The target is oligo-1,6-glucosidase from Bacilli, possibly a single domain of it: MPTDQNQVNVEKELASGKIFDYYQKLIKLRKNEKLISDGHIKMFLKDHPQVFAYERFLDNSDKKVLVFTNFYGKECQAKLPKEYVNKNYQVLISNYEHNSNQFKQEIILKPYEVLAVVI

The starting design is a 65-residue minibinder: MDDYEKLLIALRIALALMGKELDEEEFLRQVEKNADDLEEAVERVWRRMYRALERSERRREEEEQ

Here is the predicted structure of the unmutated complex.
């Protein structure tokens, strides 16, 4: 086993490769997910000072993708539109770990968090 | 990971999932140009994203009529 430097090298490789992993996932999503490649787009939470949010949908499907983005370095909270409250969701991609799978009345977004879900 | 890198990851994910309606390279270029002032970079990108989405919504509504 190499010295303590080996542990530092592994962490550096993981950090430098993390952006590439997101890029690879996004390329596949844009090519293979019809909601992303062909779907319509609608904004919501337009009055929120920190959150940029939109929905992807198709005319003939109940499946939707919701994307929430906090572009700022301060945690924020947003009240969800009533049509999303209590819906179950599956995390599609995020730059943070998520343990929940059901919307409440509000969503909390960490600094620079992006959360994309399927409902 | 520093704030600039976190912002770039968030932008890449948000822009990529918007689909064909946006020029992703232009939005990312705005962030790079303003790396020393992240709040200004965010505001410029955010305004452009909103306007692009509003144009897309108007076109869809017009085509349906």
């Amino acid at each position: 086993m190499p010295t303590d430097q080996n542990q530092v090298n592994v962490e550096k490789e993981l950090a430098s490769g993390k952006i590439f992993d997101y890029y690879q996932k996004l390329i596949k999503l844009r090519k293979n997910e019809k909601l992303i490649s062909d779907g319509h787009i609608k904004m919501f939470l337009k009055d929120h000072p920190q959150v940029f949010a939109y929905e992807r949908f198709l005319d003939n499907s109940d499946k939707k993708v919701l994307v929430f983005t906090n572009f700022y370095g301060k945690e924020c909270q947003a009240k969800l539109p009533k049509e999303y409250v209590n819906k179950n969701y599956q995390v599609l991609i995020s730059n943070y770990e998520h343990n929940s799978n059901q919307f409440k009345q509000e969503i909390i977004l960490k600094p620079y968090e992006v959360l994309a879900v399927v409902i | 990971m520093d704030d600039y890198e976190k912002l770039l990851i968030a932008l890449r994910i948000a822009l990529a999932l918007m689909g064909k309606e946006l020029d992703e390279e232009e939005f990312l270029r705005q962030v790079e140009k303003n790396a020393d002032d992240l709040e200004e970079a965010v505001e410029r990108v955010w305004r452009r994203m909103y306007r692009a989405l509003e144009r897309s919504e108007r076109r869809r509504e017009e085509e349906e009529q």

The binder's first helix lies across a largely hydrophobic surface that includes target Y22, L26, V67, Y112 and V114, and ends near target Y54 and R56. Its third helix covers target M43, F52, F71 and Y72.

Every structure and binding effect described here is computed, not measured. Each step applies several mutations to the working design, the best binder so far, and is judged against it.

## Step 1: L7W, L11M, L17Y

Binder L7 rests on target Y112, L11 on target F71, and L17 among target L26, I36 and V67. The variant ranks lower and is dropped. W7 and M11 keep the same partners, while Y17 leaves target L26 and reaches target L29, V65 and L92, among others. The ring may be too large for this pocket.

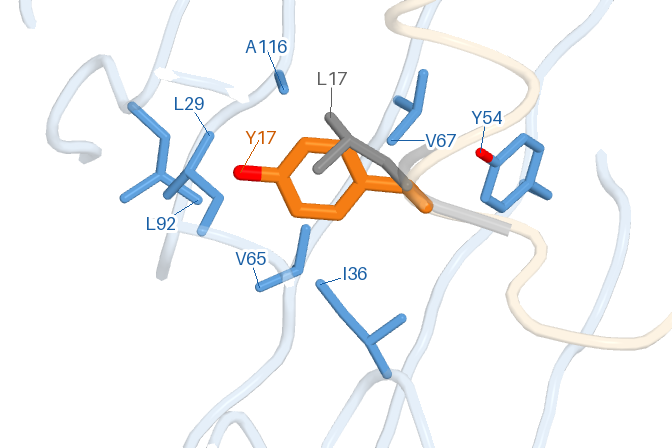
L17Y among target I36, Y54 and V67, with the old side chain gray, the new one orange and target residues blue. The close-ups each come from a single predicted structure, whose polar contacts are dashed; the text counts only contacts that most of the models share.

## Step 2: A10K, I13F, K20Y

Binder A10 touches target V114, I13 nestles among target Y22, L26, I93 and V114, and K20 grazes target S37. Predicted affinity falls sharply, and no reliable complex emerges. Crowding at binder position 10 or 13 is a plausible cause.

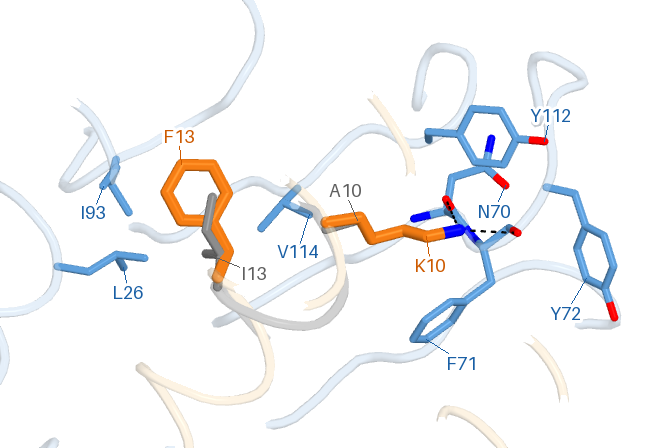
I13F and A10K with target L26, I93 and V114.

## Step 3: A14Y, L17V, L38F, R60I

Binder A14 makes a backbone hydrogen bond to target Y54, and L17 fills its pocket. L38 brushes target Y112, while R60 lies against target H40 and F57. The modelled interaction gets weaker. Y14 adds contacts with target F52, T69 and F71, but the binder shifts, V17 loses target L26 and I36, and F38 and I60 have no stable partner. The added packing apparently cannot offset these losses.

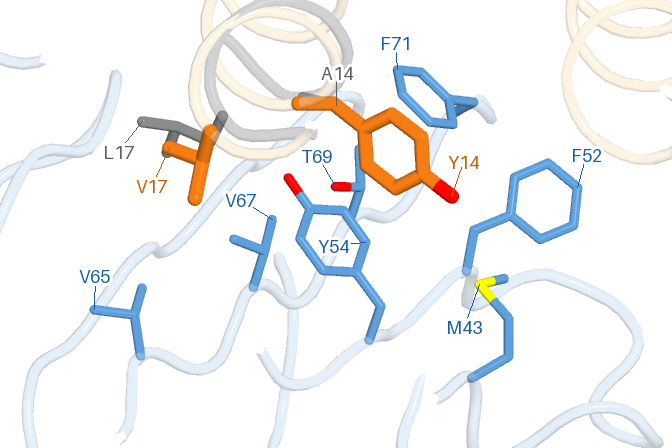
L17V and A14Y with target F52, Y54 and V67.

## Step 4: I9Q, I13V, V42W

Binder I9 contacts target I19 and Y22, I13 sits in the neighboring hydrophobic patch, and V42 meets target F71 and Y72. The set is predicted to be tolerated, but with no advantage it is not kept. Q9 gains a backbone hydrogen bond to target Y22. V13 and W42 retain the old partners, which may explain why so little changes.

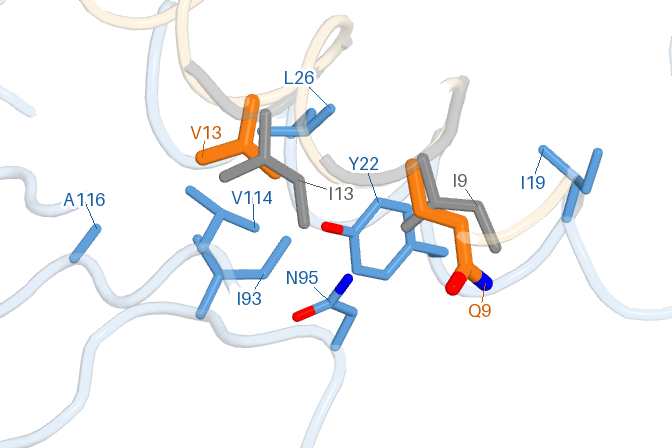
I13V and I9Q with target Y22, L26 and N95.

## Step 5: R12W, A14K, E43R

Binder R12 skims target L26, A14 bonds to target Y54, and E43 has no regular partner. The result is a large predicted loss, with no dependable placement of the binder. Burying a lysine at position 14 could be costly, since a charge resists leaving water.

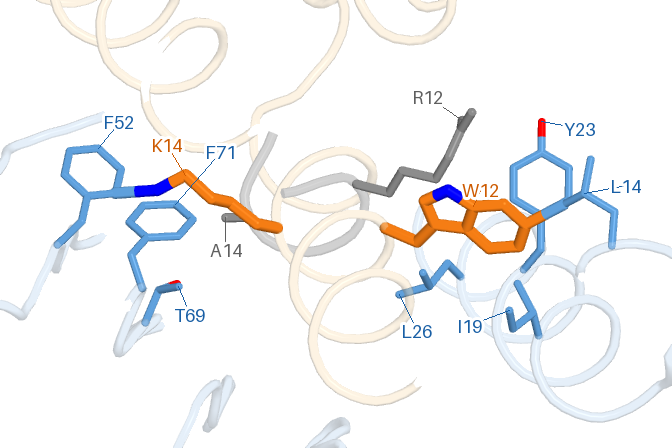
A14K and R12W with target L26, T69 and F71.

## Step 6: M18A, W46R, Y50K, L53A

All four binder residues touch target F52. M18 also meets target I41 and Y54, W46 spans target P49 to V51 and Y72, and Y50 and L53 share target M43. Predicted affinity hardly moves, and the working design stays. A18 retains target Y54, R46 meets only target F71, and K50 and A53 keep only target M43, the lysine faintly. The contacts do not explain why so much packing is expendable.

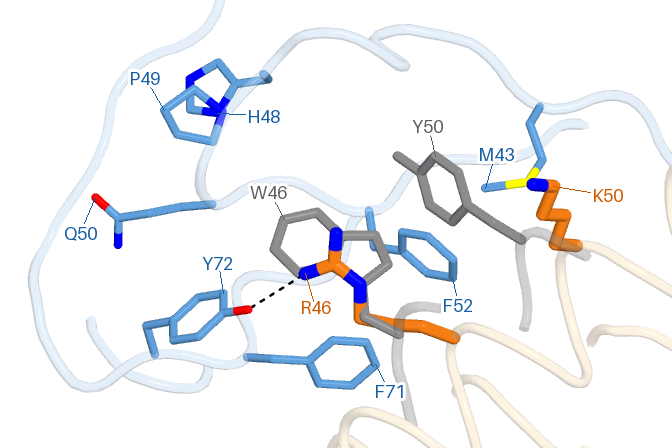
W46R and Y50K with target M43, F52 and F71.

## Step 7: L7Y, A10K, L11F, Y50F

Binder L7, A10 and L11 touch target Y112, V114 and F71 respectively, and Y50 covers target M43 and F52. This variant ranks far lower and yields no trustworthy complex. It shares A10K with step 2, making that lysine a suspect, though it is not tested alone.

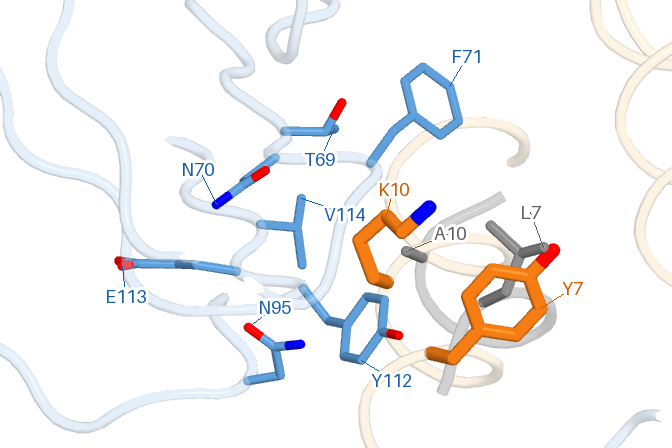
A10K and L7Y with target F71, Y112 and V114.

## Step 8: L11K, A16L, M18V

Binder L11 leans on target F71, A16 on target L26, and M18 on target I41, F52 and Y54. Together the mutations are predicted to be very damaging, and the binding geometry becomes uncertain. A charge on a hydrophobic face, extra bulk at 16 or a branched residue in the loop could each be responsible.

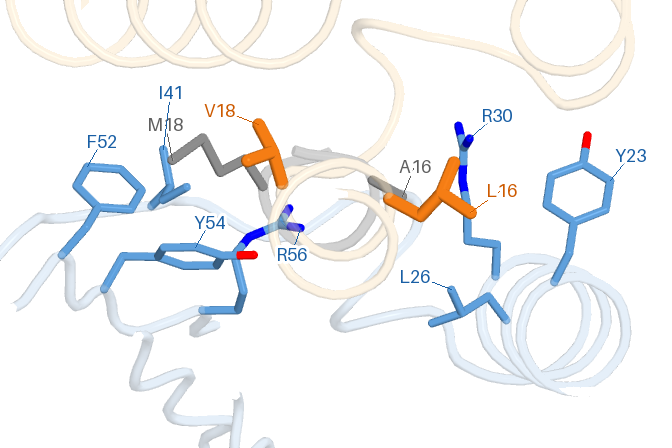
M18V and A16L with target L26, R30 and Y54.

## Step 9: M18A, G19Q, R60Y

Besides its packing, binder M18 makes backbone hydrogen bonds to target Y54 and R56. G19 lightly touches target R30, I36 and R56, and R60 lies on target H40 and F57. The modelled interaction gets stronger, and all three mutations enter the working design.

Y60 keeps both partners and adds packing and a hydrogen bond with target D59. A18 holds on to target Y54, Q19 only grazes target R56, and binder E57 now rests on target M43. The tyrosine seems the likeliest contributor, offering both a flat ring and a hydroxyl, but no variant isolates it.

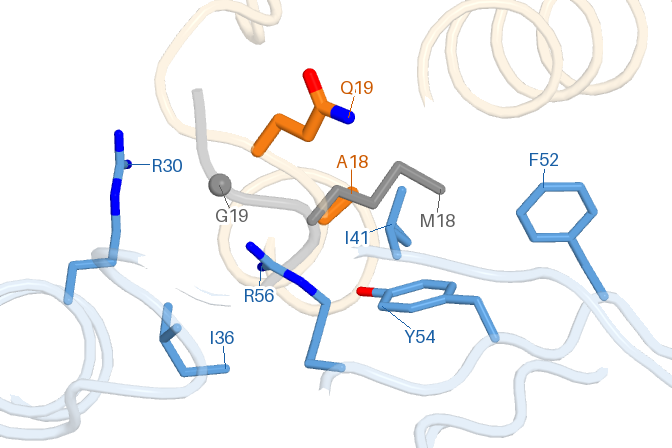
M18A and G19Q with target R30, Y54 and R56.

## Step 10: L7F, L8M, E43D

Binder L7 touches target Y112, whereas L8 and E43 make no lasting contact. There is no clear predicted gain or loss, so the mutations are set aside. F7 bridges target F71 and Y112, while M8 and D43 remain unengaged. The extra aromatic contact seems to count for little in this combination.

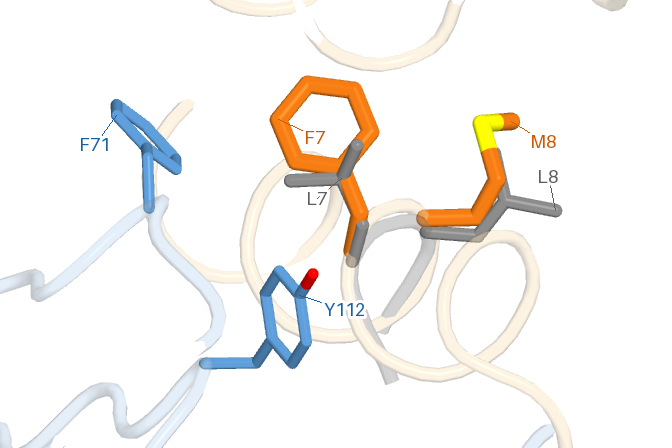
L7F and L8M with target F71 and Y112.

## Step 11: L17I, Q19N, Y50I, L53A

Binder L17 occupies its pocket, Q19 brushes target R56, and Y50 and L53 both cover target M43 and F52. Predicted affinity falls. N19 gains hydrogen bonds to target R30 and I36, but I17 trades target L26 for Y54, and A53 keeps only target M43. Because L53A is part of the tolerated set in step 6, the altered shape at 17 is a reasonable suspect.

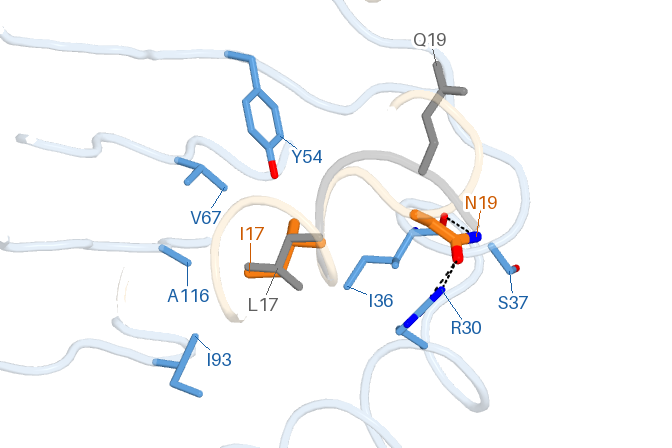
L17I and Q19N with target R30, I36 and V67.

## Step 12: D2N, E24R, V42I, E54L

Binder E24 forms a salt bridge with target R30, and V42 contacts target F71 and Y72. E54 skims target M43, and D2 has no steady partner. The modelled interaction gets much weaker, leaving no reliable structure to inspect. E24R may turn attraction to the target arginine into repulsion.

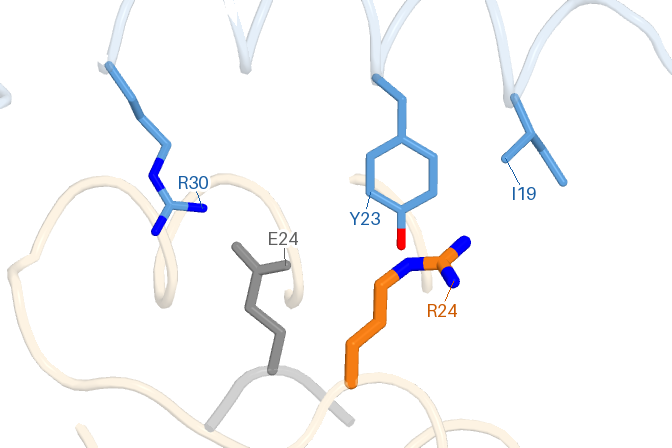
E24R, overlaid on the working design's pose, with target I19, Y23 and R30.

## Step 13: E5N, K20H, W46V

Binder E5 and K20 just reach target E13 and D38 respectively, while W46 spreads over target Q50, V51, F52 and F71. The variant ranks about level and is not carried forward. N5 is unengaged, H20 bonds to the backbone of target S37, and V46 retains only target F71. As in step 6, the tryptophan appears dispensable.

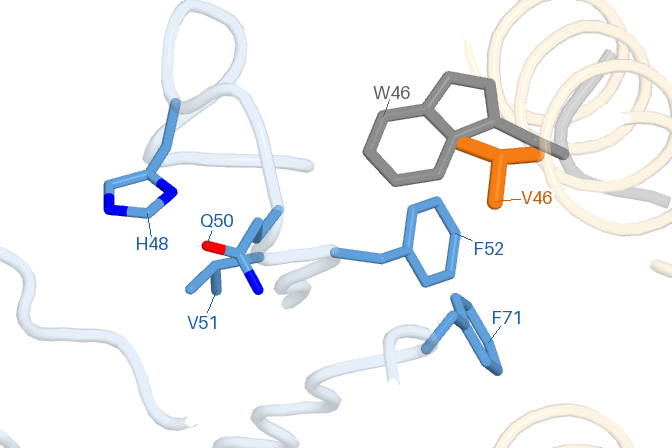
W46V with target Q50, F52 and F71.

## Step 14: A10W, A18V, E57R

Binder A10 faces target V114 and A18 target Y54. E57 bonds to the backbone of target M43 and forms a salt bridge with target K46. A large predicted loss follows, and the binder cannot be placed with confidence. Bulk at 10, branching at 18 and charge reversal at 57 are all possible causes.

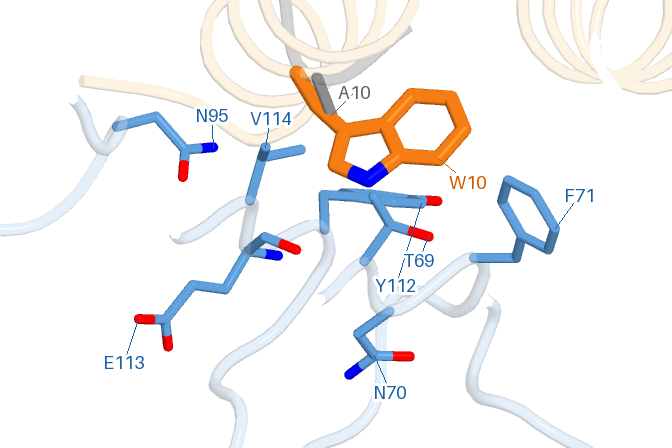
A10W with target F71, Y112 and V114.

## Step 15: K6I, R12L, A18E, S56W

Binder K6 lies on target Y112 and A18 on target Y54. R12 grazes target I19, Y23 and L26, and S56 brushes target I41. The set is predicted to be damaging. The binder shifts, with I6 on target Y96, L12 on target Y22 and L26, and W56 on target I41. E18 disengages, and binder D3, A10 and L11 lose contacts, suggesting a less well seated first helix.

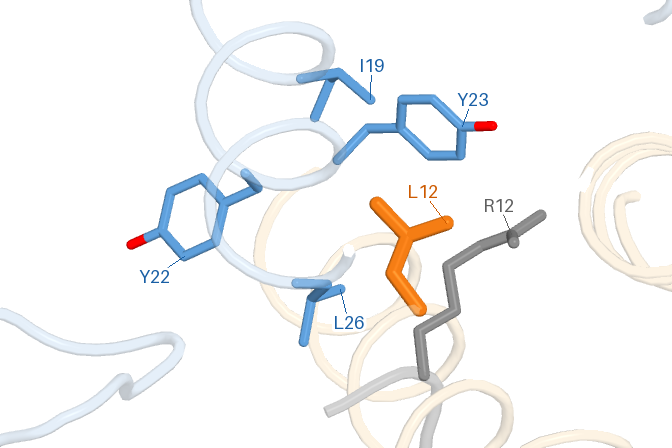
R12L with target Y22, Y23 and L26.

## Step 16: I13Y, A18V, K20I, E57Q

Binder I13 sits in the patch around target I93, A18 bonds to target Y54, K20 skims target D38, and E57 pairs with target K46. Predicted affinity falls steeply. Y13 extends to target S94 and N95, but binder positions 14 and 18 lose their backbone bonds to target Y54, although L17 gains one. I20 disengages and Q57 lacks the salt bridge. The polar losses may outweigh the wider packing.

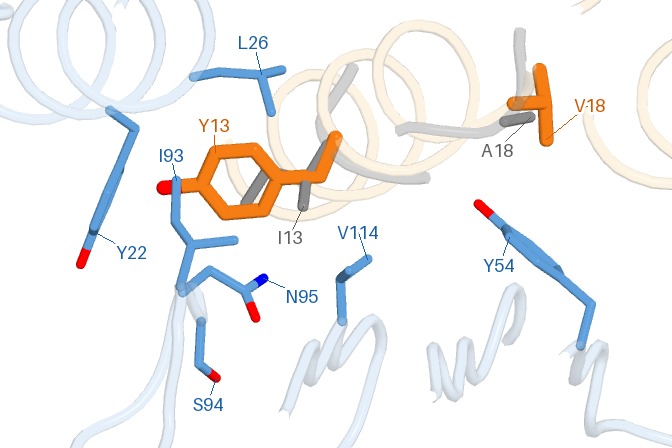
I13Y and A18V with target Y22, Y54 and I93.

## Step 17: L7I, R12I, I13V, K20Q

Binder L7 meets target Y112, and I13 meets target Y22, L26, I93 and V114. R12 and K20 make only glancing contacts. The variant ranks much lower. I7 and I12 change little, and Q20 gains hydrogen bonds to target R30, D38 and G39. However, V13 loses target Y22, binder E24 parts from target R30, and E57 loses its bond to target M43. With I13V tolerated in step 4, the cost may come from the combination.

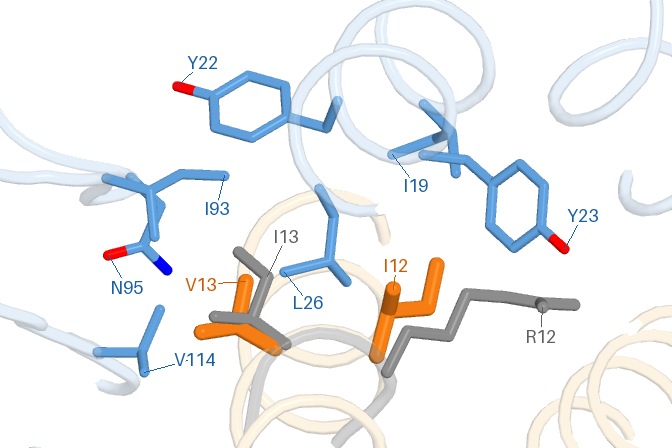
I13V and R12I with target Y22, L26 and I93.

## Step 18: I13V, L17H, E24F, E54G

Binder I13 and L17 both touch target L26, E24 pairs with target R30, and E54 grazes target M43. The predicted loss is severe, and no convincing complex forms. Possible reasons include polar histidine in a hydrophobic pocket, a missing salt bridge and a helix loosened by glycine.

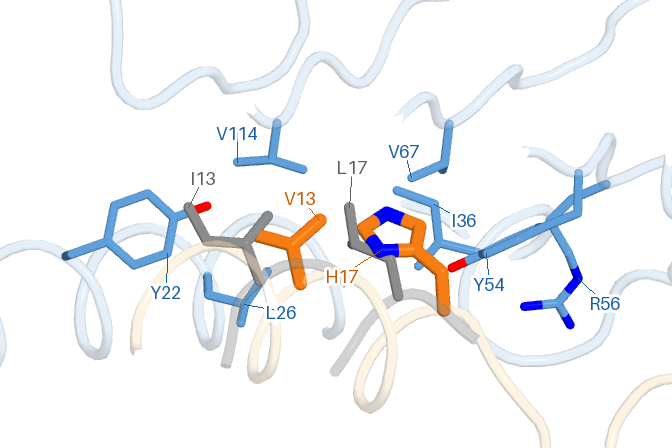
L17H and I13V with target L26, I36 and V67.

## Step 19: L7F, A14N, V45I, W46H

Binder L7 touches target Y112, A14 bonds through its backbone to target Y54, and V45 has no stable partner. W46 covers target Q50, V51, F52 and F71. Predicted affinity rises, and all four mutations are kept.

N14 hydrogen-bonds to target Y54 and T69, and H46 to target Y72. F7, I45 and H46 gather around target F71, which binder L11 no longer touches. Well-placed polar groups beside aromatic packing probably help. L7F also appears in the neutral step 10, so it is unlikely to explain the gain alone.

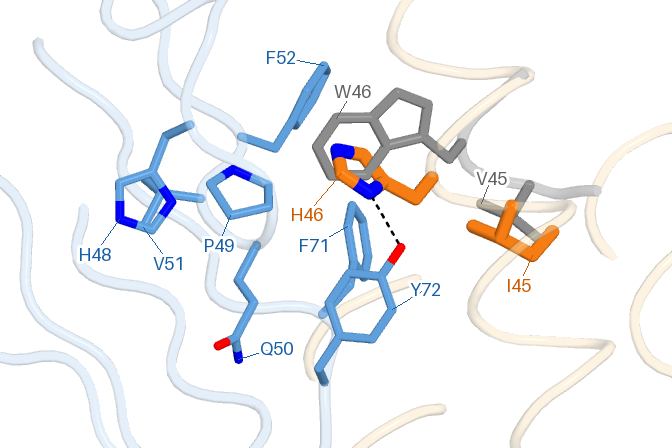
W46H and V45I with target F52, F71 and Y72.

## What the predictions favor

The best design carries L7F, A14N, M18A, G19Q, V45I, W46H and R60Y, and ranks far higher than the start, with a confidently predicted interface: MDDYEKFLIALRINLALAQKELDEEEFLRQVEKNADDLEEAVERIHRRMYRALERSERRYEEEEQ

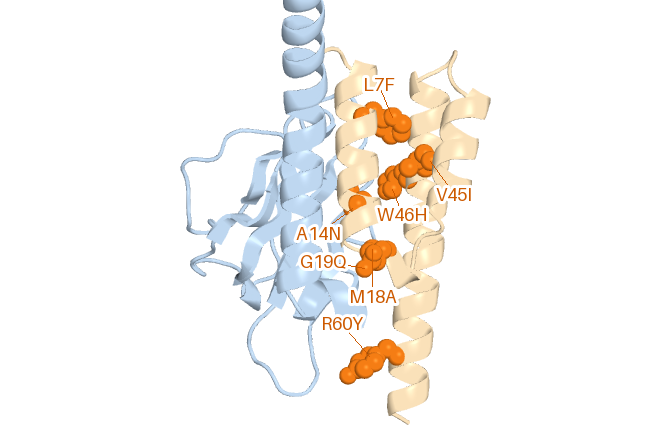
The final complex, with the target pale blue, the binder pale orange and side chains that differ from the start as orange spheres.

Because the mutations come in groups, preferences at single positions are inferences. On the binder's first helix, the predictions favor a small residue at 10, a medium aliphatic one at 13 against target Y22, I93 and V114, and leucine at 17 against target I36 and V67. Asparagine suits position 14, between the hydroxyls of target Y54 and T69, and alanine suffices at 18.

Around target F52 and F71, they favor hydrophobic side chains at binder positions 7, 42, 45 and 49, while 46 can be smaller and more polar than tryptophan. Binder Y50 and L53 cover target M43 but seem less essential. Farther along, glutamate at 57 complements target K46, and tyrosine at 60 fits target H40, F57 and D59.

The predictions disfavor bulk or charge at binder position 10, aromatic rings at 13, lysine or tyrosine at 14, and valine or glutamate at 18. Every variant that replaces binder L17, E24 or E57 also ranks lower, although the E24 salt bridge is absent from the final model. Overall, they favor side chains matched to the local space and polarity over those that simply touch more of the target.